# Side-chain swaps in an antibody Fv modelled against a PadR-family regulator

The starting design was an antibody Fv directed at a bacterial PadR-family transcriptional regulator.

Target: MPPKRDRLHGTLDALILKTLTWGPRHGYAISRWLRETSGDAIVVEEGSLYPALYRLEREGWIAAEWGITELERRARFYVLTPAGRRQLADEVEGFQRFVAAVSPILLAN

Starting design: VH: QVQLVQSGAEVKKPGASVKVSCKAFGYTFTLYFTHWVRQAPGQGLEWVGWILPKSGYTNYAQKFQGRVTMTRDTSISTAYMELSRLRSDDTAVYYCARSTLYSGKFNIWGQGTMVTVSS VL: DIQMTQSPSSVSASVGDRVTIACRASESIFSRLNWYQQRPGKAPQLLIYAASKLHSGVPSRFSGSGSGTDFTLTINSLQPEDFATYYCQQAWMYPYTFGGGTKLEIK

Structure prediction before any mutation:
Amino acid sequence: MPPKRDRLHGTLDALILKTLTWGPRHGYAISRWLRETSGDAIVVEEGSLYPALYRLEREGWIAAEWGITELERRARFYVLTPAGRRQLADEVEGFQRFVAAVSPILLAN
Amino acid sequence: QVQLVQSGAEVKKPGASVKVSCKAFGYTFTLYFTHWVRQAPGQGLEWVGWILPKSGYTNYAQKFQGRVTMTRDTSISTAYMELSRLRSDDTAVYYCARSTLYSGKFNIWGQGTMVTVSS
Amino acid sequence: DIQMTQSPSSVSASVGDRVTIACRASESIFSRLNWYQQRPGKAPQLLIYAASKLHSGVPSRFSGSGSGTDFTLTINSLQPEDFATYYCQQAWMYPYTFGGGTKLEIK
């Protein structure tokens, strides 16, 4: 059986990119959004989240910027780049093709 | 004092474009989101999009995608919104507004710019 | 898109009255709900953020409550300067969306 971590890693990058389509977020806000919108099914720890953010930033799919929070503190937040939007579109299309291919097999009676 | 000052009213014909400006005073322009919100006469408020002034990245509501362009000039702390292929239902007051990161609250608003589209 | 429904669309009340305005989201926005006041001919002004937190300088007769999908704005002891239109706004996801507004008329 494949480890749960391996399946989550492949999906995590796409989920981060998708989260940022709704606006820039700092890392905690990304993980919180994923947990809340999935009904606690997707829980991403810092040990998985920040390596993924670094990968996505190195690829140029997200960028990090500084801004001011309501507590008058500077915070680093992530924004989806044009290249990241294109990558997300490719990931979603690939996921849809995968689901279409495997669903008849897995859900067969 | 912290404020946003917008350009004056515009009258346009259908098919034309309009560019509204929004100048920021009293705060570091590049550290806040600048949003655009419109209000048709007698109607409610409608979010158009935002721009990050430092990077220039934008996010537009889907209904404006392809017709709106938001830009800025950081040297004069000014944001711009251009709306093309105007139609009569684009007649509205266009506001710029500021938000902090991740808050989604608009605590500082410009005075509004009336854009009238009529044939 | 998250639809925001306000009720009532208008209300008439007297100075000193207590007024309650409702706002409902089409899906959970948790506590990411803001309230604005707009006086005739003026830009909106922030009253309440995060469902219940008073913005700086807003009188304590204003209060907000709710979470999830159902929210209320309450004005205790209505004053003449409270004549305005009130809007709720969700700040959970783009596009940010507003309620249709509630016009408060002073009798």
């Amino acid at each position: 059986m494949p480890p749960k971590r391996d399946r989550l890693h492949g999906t995590l990058d796409a989920l981060i990119l998708k989260t940022l389509t709704w606006g820039p977020r700092h890392g905690y806000a990304i993980s919180r959004w994923l947990r809340e919108t999935s009904g606690d099914a997707i829980v991403v720890e810092e040990g998985s989240l920040y390596p993924a953010l670094y990968r996505l930033e190195r690829e140029g799919w997200i960028a990090a910027e500084w801004g001011i929070t309501e507590l008058e503190r500077r915070a680093r937040f992530y924004v989806l780049t044009p290249a990241g939007r294109r990558q997300l579109a490719d990931e979603v299309e690939g996921f849809q093709r995968f689901v279409a291919a495997v669903s008849p097999i897995l859900l067969a009676n | 004092q912290v404020q946003l000052v917008q350009s004056g009213a515009e009258v346009k014909k259908p098919g034309a474009s309009v560019k509204v400006s929004c100048k920021a005073f009293g705060y570091t322009f590049t550290l806040y989101f600048t949003h655009w919100v419109r209000q048709a006469p007698g109607q409610g408020l409608e979010w158009v999009g935002w721009i990050l002034p430092k990077s220039g990245y934008t996010n537009y509501a889907q209904k404006f995608q392809g017709r709106v362009t938001m830009t800025r000039d950081t040297s004069i702390s000014t944001a711009y919104m251009e709306l093309s292929r105007l139609r009569s239902d684009d007649t509205a007051v266009y506001y710029c507004a500021r938000s902090t990161l991740y808050s989604g609250k608009f605590n500082i608003w410009g005075q509004g710019t009336m854009v009238t589209v009529s044939s | 898109d998250i639809q925001m429904t306000q009720s009532p669309s208008s209300v008439s009340a007297s100075v000193g009255d207590r007024v309650t305005i409702a706002c409902r989201a089409s899906e959970s926005i948790f506590s990411r709900l803001n309230w604005y006041q707009q006086r005739p001919g003026k830009a909106p002004q922030l009253l309440i953020y995060a469902a219940s937190k008073l913005h700086s300088g807003v009188p304590s007769r204003f209060s907000g409550s709710g979470s999830g999908t159902d929210f209320t704005l309450t004005i205790n002891s209505l004053q003449p300067e409270d004549f305005a239109t009130y809007y709720c706004q969700q700040a959970w996801m783009y596009p940010y969306t507003f309620g249709g507004g509630t016009k408060l008329e002073i009798k």

Binder residues carry HC (heavy chain) or LC (light chain), and unprefixed residues are the target's. Numbering is sequential along each chain. All structures and binding effects were predicted computationally, not measured.

The HC loops covered P24 and the strand residues around E65–E70, F77 and V79, with HC L31 and HC L101 hydrogen-bonded to I68, backbone to backbone. The LC lay against helical W22, W33 and E36. Each mutant was ranked against the parent sequence, meaning the best design up to that point.

## HC Y102→D

HC Y102, in CDR-H3, rested against R25 and A29. The swap was computed to be positive for binding, and the mutant became the parent sequence. The aspartate met T69, E70 and F77 and hydrogen-bonded to the E70 backbone, while HC L52 left V79. A small polar residue probably let the loop settle against the strand.

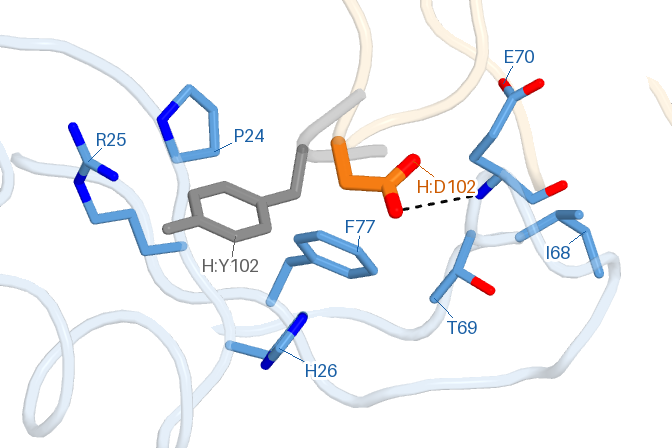
HC Y102→D near R25, T69, E70 and F77, with the old side chain gray, the new one orange and target residues blue. Each close-up shows one of several predicted models, with close polar atoms joined by dashes; the text follows the consensus of the predictions, so the two can differ.

## HC L52→Y and HC D102→I

HC L52, in CDR-H2, touched E65, and HC D102 touched T69, E70 and F77. Judged against the parent sequence, the mutant's predicted hold was far looser. It could not be placed reliably. Crowding in CDR-H2 or lost polarity in CDR-H3 may have been responsible.

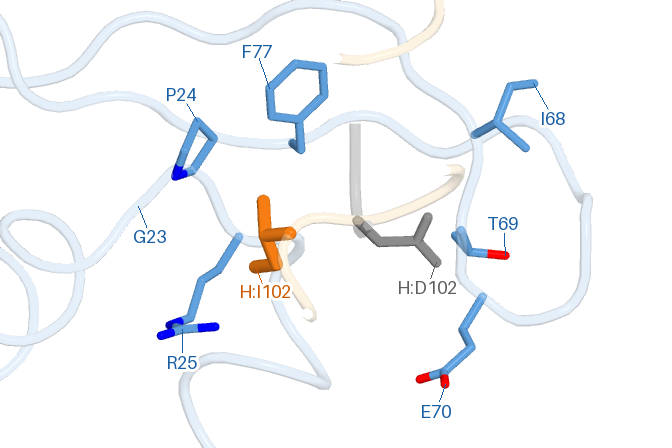
HC D102→I near T69, E70 and F77.

## HC L31→W and HC D102→K

HC L31, in CDR-H1, lay along W66, G67 and I68, while HC D102 bonded to the E70 backbone. Modelled binding came out much weaker than for the parent sequence. The pose was uncertain, but either larger side chain could have disturbed the fit along the strand.

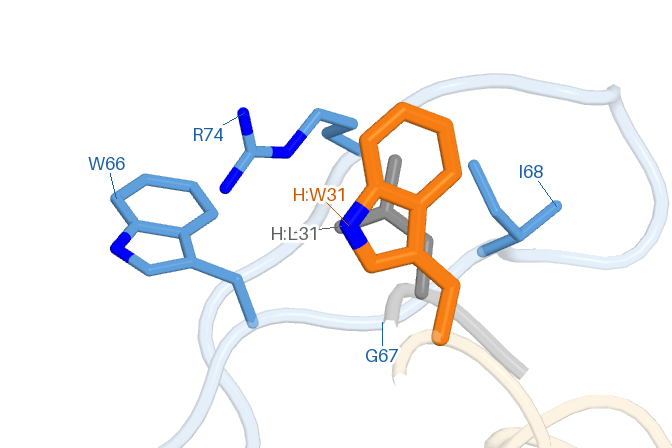
HC L31→W beside W66, G67 and I68.

## HC T100→V and HC D102→F

HC T100, in CDR-H3, contacted I68, T69 and E70, sharing T69 and E70 with HC D102. Predicted affinity decreased sharply. No dependable pose emerged. Both swaps removed polar groups, which plausibly suited this polar stretch poorly.

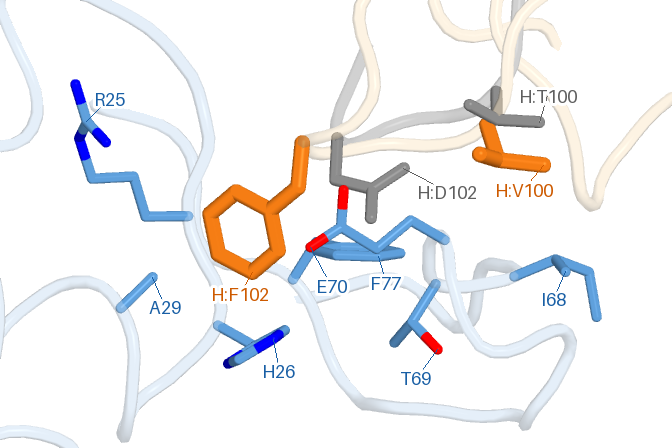
HC T100→V and HC D102→F near I68, T69, E70 and F77.

## HC L31→D and HC T100→I

HC L31 and HC T100 both leaned on I68. For computed binding, the pair was very harmful. The model found no convincing placement, so retaining HC D102 was not sufficient. A charge beside nonpolar I68, or extra bulk in CDR-H3, may have interfered.

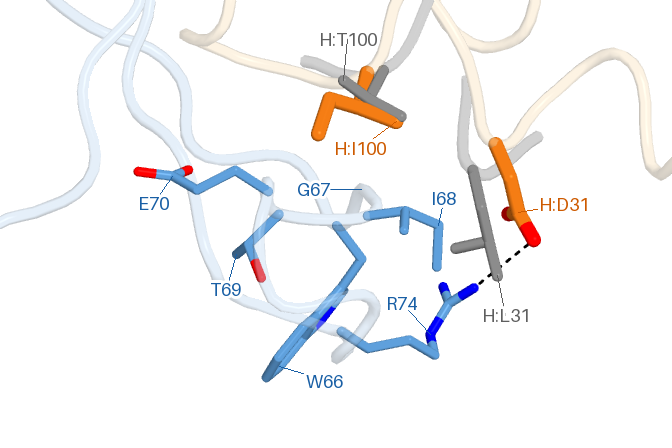
HC L31→D and HC T100→I along W66–E70.

## HC L101→Y and LC M93→H

HC L101, in CDR-H3, sat on G67 and F77, and LC M93, in CDR-L3, on W22. The computed effect on binding was positive, and both swaps were carried forward. The tyrosine kept the leucine's contacts, reached P24 and hydrogen-bonded to E65, whereas the histidine only grazed W33. A ring tipped with a hydroxyl probably supplied the gain, although neither swap was tested alone.

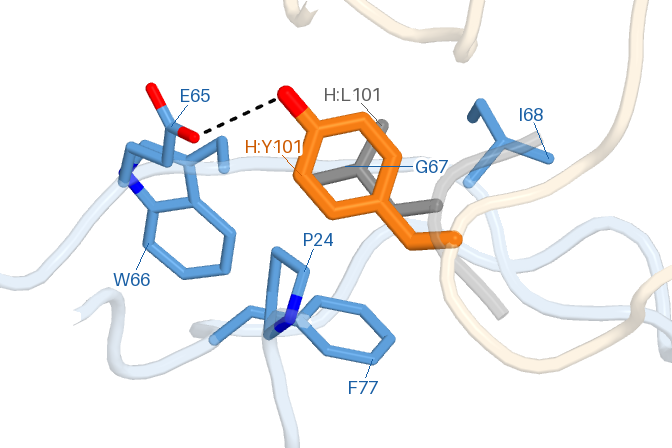
HC L101→Y among P24, E65, G67 and F77.

## HC F33→Y and HC Y101→L

HC F33, in CDR-H1, touched P24, while HC Y101 spanned P24, E65, G67 and F77. The mutant's modelled grip was looser than that of the parent sequence. HC Y33 still met P24, but the leucine reached neither P24 nor E65, which was the likelier cause.

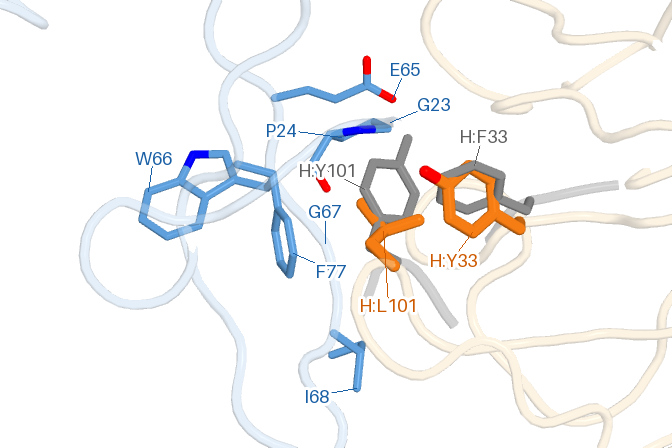
HC F33→Y and HC Y101→L near P24, E65 and F77.

## HC T100→E and HC Y101→Q

HC T100 lay against I68 and T69, and HC Y101 bonded to E65 and I68. With these swaps, predicted binding came out weaker. The glutamine kept the I68 backbone bond but lost P24 and E65. The glutamate reached E70, while HC D102 lost T69 and E70. Both the missing ring and the clustering of acids may have contributed.

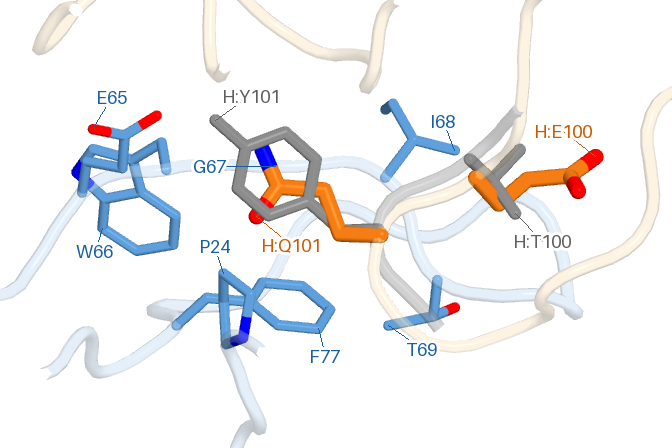
HC T100→E and HC Y101→Q near E65, I68, T69 and F77.

## HC F33→R and HC K105→W

HC F33 rested on P24, while HC K105, in CDR-H3, had no stable contact, its initial salt bridge to E70 having lapsed. Predicted affinity increased greatly, and this mutant became the parent sequence. The arginine stayed on P24, the tryptophan lay against E70, and HC Y32 gained a hydrogen bond to E72. These modest changes did not fully explain so large a gain or show which swap produced it.

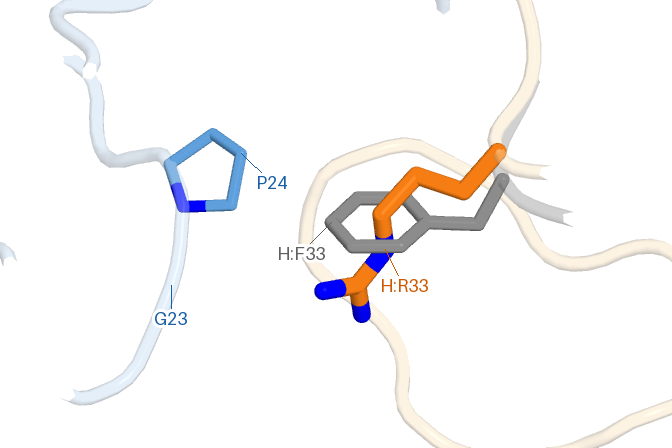
HC F33→R beside G23 and P24.

## HC N59→L and HC D102→Q

HC N59, in CDR-H2, brushed T21 and R85, and HC D102 bonded to the E70 backbone despite their like charges. The swaps were harmful to modelled binding. The leucine skimmed R85, and the glutamine kept the bond but lost T69. HC W50 left P24, and HC T100 and HC W105 left E70. These losses apparently outweighed the relief of repulsion and new contacts with R74, E65 and W22.

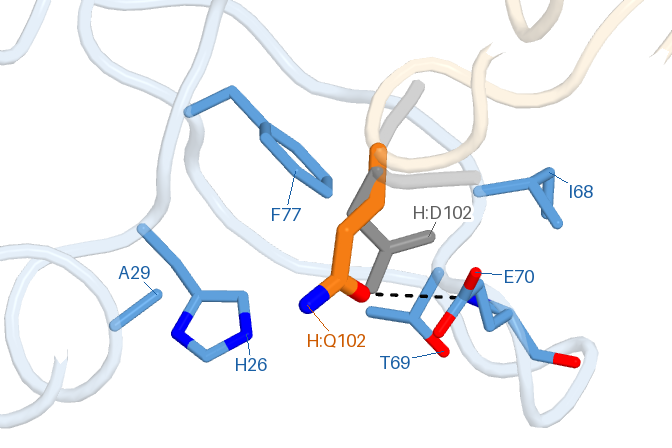
HC D102→Q near T69, E70 and F77.

## HC W105→R and LC H93→M

HC W105 contacted E70, and LC H93 now contacted W22. The computed result was flat for binding, and the parent sequence stood. The arginine formed a salt bridge with E70 and a hydrogen bond to its backbone, while the methionine kept W22. Charge pairing may have offset lost packing, including that of HC S103 on E70.

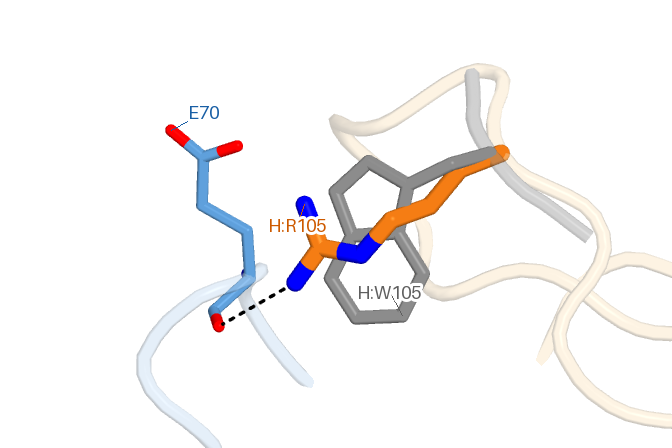
HC W105→R beside E70.

## HC L52→V

HC L52 lay against P24 and V79. Judged against the parent sequence, the predicted hold was looser. Valine lost V79 and made only glancing contact with P24 and E65, suggesting that it was too short to fill this nonpolar patch.

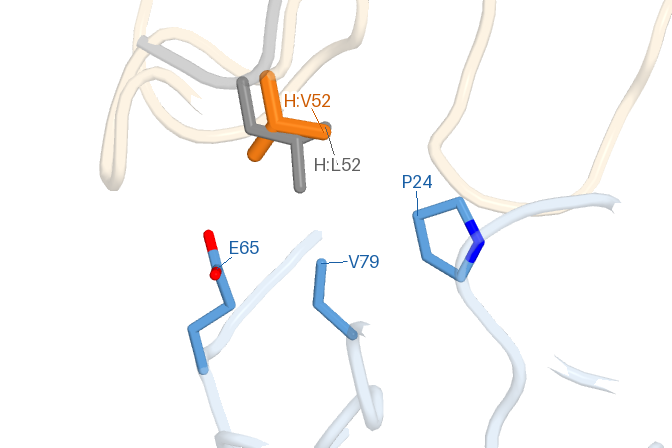
HC L52→V among P24, E65 and V79.

## HC R33→L and LC W92→L

HC R33 touched P24, and LC W92, in CDR-L3, touched W33. Modelled binding came out about equal to that of the parent sequence, which was retained. Each leucine kept its predecessor's partner. HC W50 left P24, but LC F30 reached T37 and LC R32 formed a salt bridge with E36, possibly in compensation.

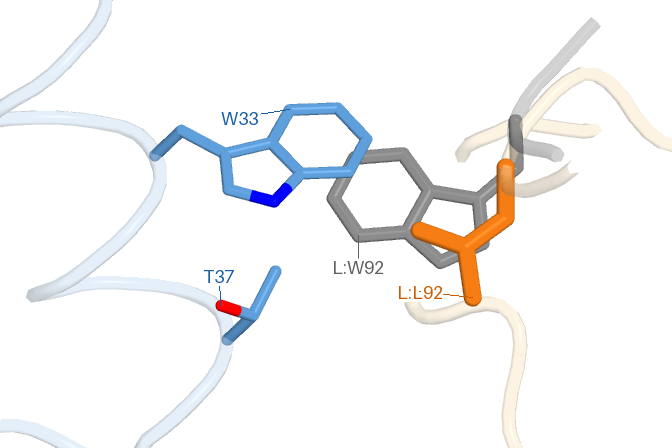
LC W92→L near W33 and T37.

## HC L31→K and HC D102→F

HC L31 contacted W66 and I68, and HC D102 contacted T69, E70 and F77. Predicted affinity fell steeply. With no trustworthy pose, contacts could not explain the drop, though it echoed earlier double swaps involving these positions.

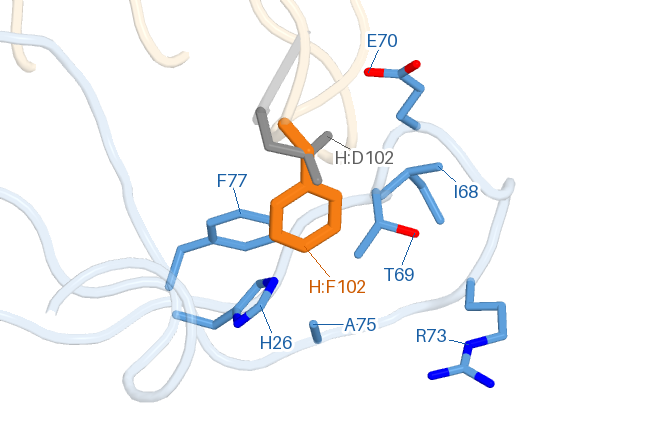
HC D102→F, overlaid on the earlier design's pose, near T69, E70 and F77.

## HC Y32→F

HC Y32, in CDR-H1, leaned on I68 and hydrogen-bonded to E72. For predicted binding, the swap was inconsequential, and it was not kept. Phenylalanine retained I68 without the E72 bond, implying that the hydroxyl added little.

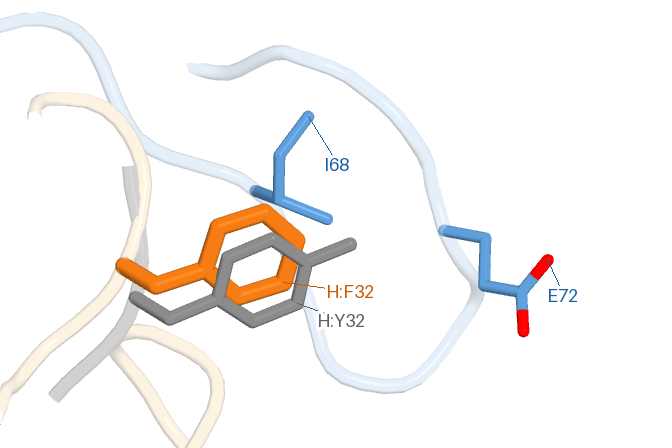
HC Y32→F beside I68 and E72.

## HC Y101→W and LC H93→Y

HC Y101 covered P24, G67 and F77 and bonded to E65, while LC H93 met W22. The computed effect on binding was strongly negative. Both new rings kept the same neighbours, but the E65 hydrogen bond disappeared. That loss, or strain from either larger ring, may have been the cause.

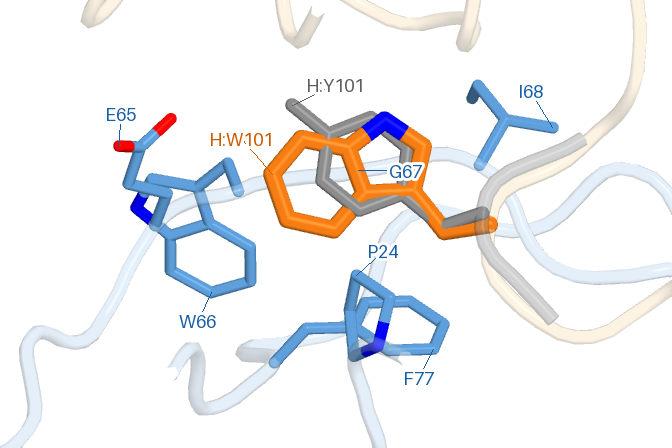
HC Y101→W among P24, E65, G67 and F77.

## HC S103→I

HC S103, in CDR-H3, touched E70. The modelled hold was neither firmer nor looser, leaving the parent sequence unchanged. Isoleucine also touched E70, which lost HC W105 but gained LC Y49 and a salt bridge with LC K53, apparently an even exchange.

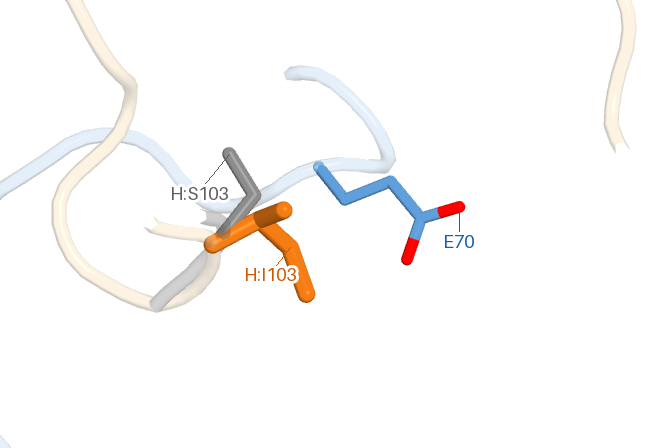
HC S103→I beside E70.

## Final design and target preferences

The top-ranked design carried HC F33→R, HC L101→Y, HC Y102→D, HC K105→W and LC M93→H. It had a confidently modelled interface and was predicted to bind far better than the start.

Final design: VH: QVQLVQSGAEVKKPGASVKVSCKAFGYTFTLYRTHWVRQAPGQGLEWVGWILPKSGYTNYAQKFQGRVTMTRDTSISTAYMELSRLRSDDTAVYYCARSTYDSGWFNIWGQGTMVTVSS VL: DIQMTQSPSSVSASVGDRVTIACRASESIFSRLNWYQQRPGKAPQLLIYAASKLHSGVPSRFSGSGSGTDFTLTINSLQPEDFATYYCQQAWHYPYTFGGGTKLEIK

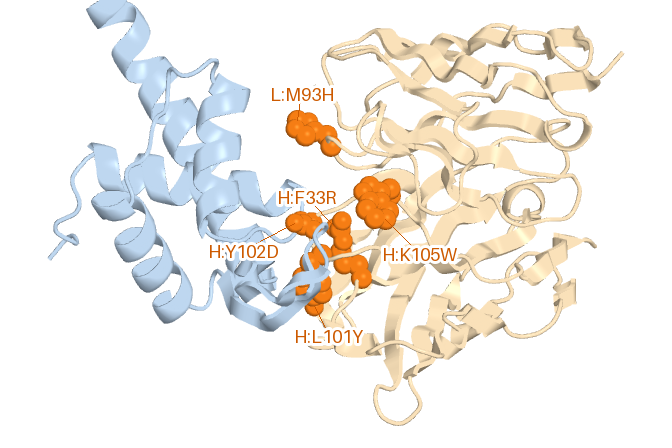
The final complex, with the target pale blue, the binder pale orange and side chains that differ from the start as orange spheres.

The predictions favored a binder that followed the E65–E70 stretch, with backbone bonds to I68 from HC positions 31 and 101. They preferred tyrosine at HC 101, combining ring packing with a bond to E65, and a short polar aspartate at HC 102. Leucine at HC 52 reached V79 where valine fell short. HC Y57 on V79 and P82, and LC Y94 on W22, extended the interface but were never varied.

There was more latitude at HC 32, 33, 103 and 105 and LC 92 and 93, where some replacements that kept the same target partner left predicted binding level. The predictions disfavored nonpolar or basic replacements for HC D102, tryptophan or nonaromatic residues at HC 101, charged or bulky replacements for HC L31, and nonpolar or acidic ones for HC T100. Those cautions came from paired swaps, so each position's share remained uncertain.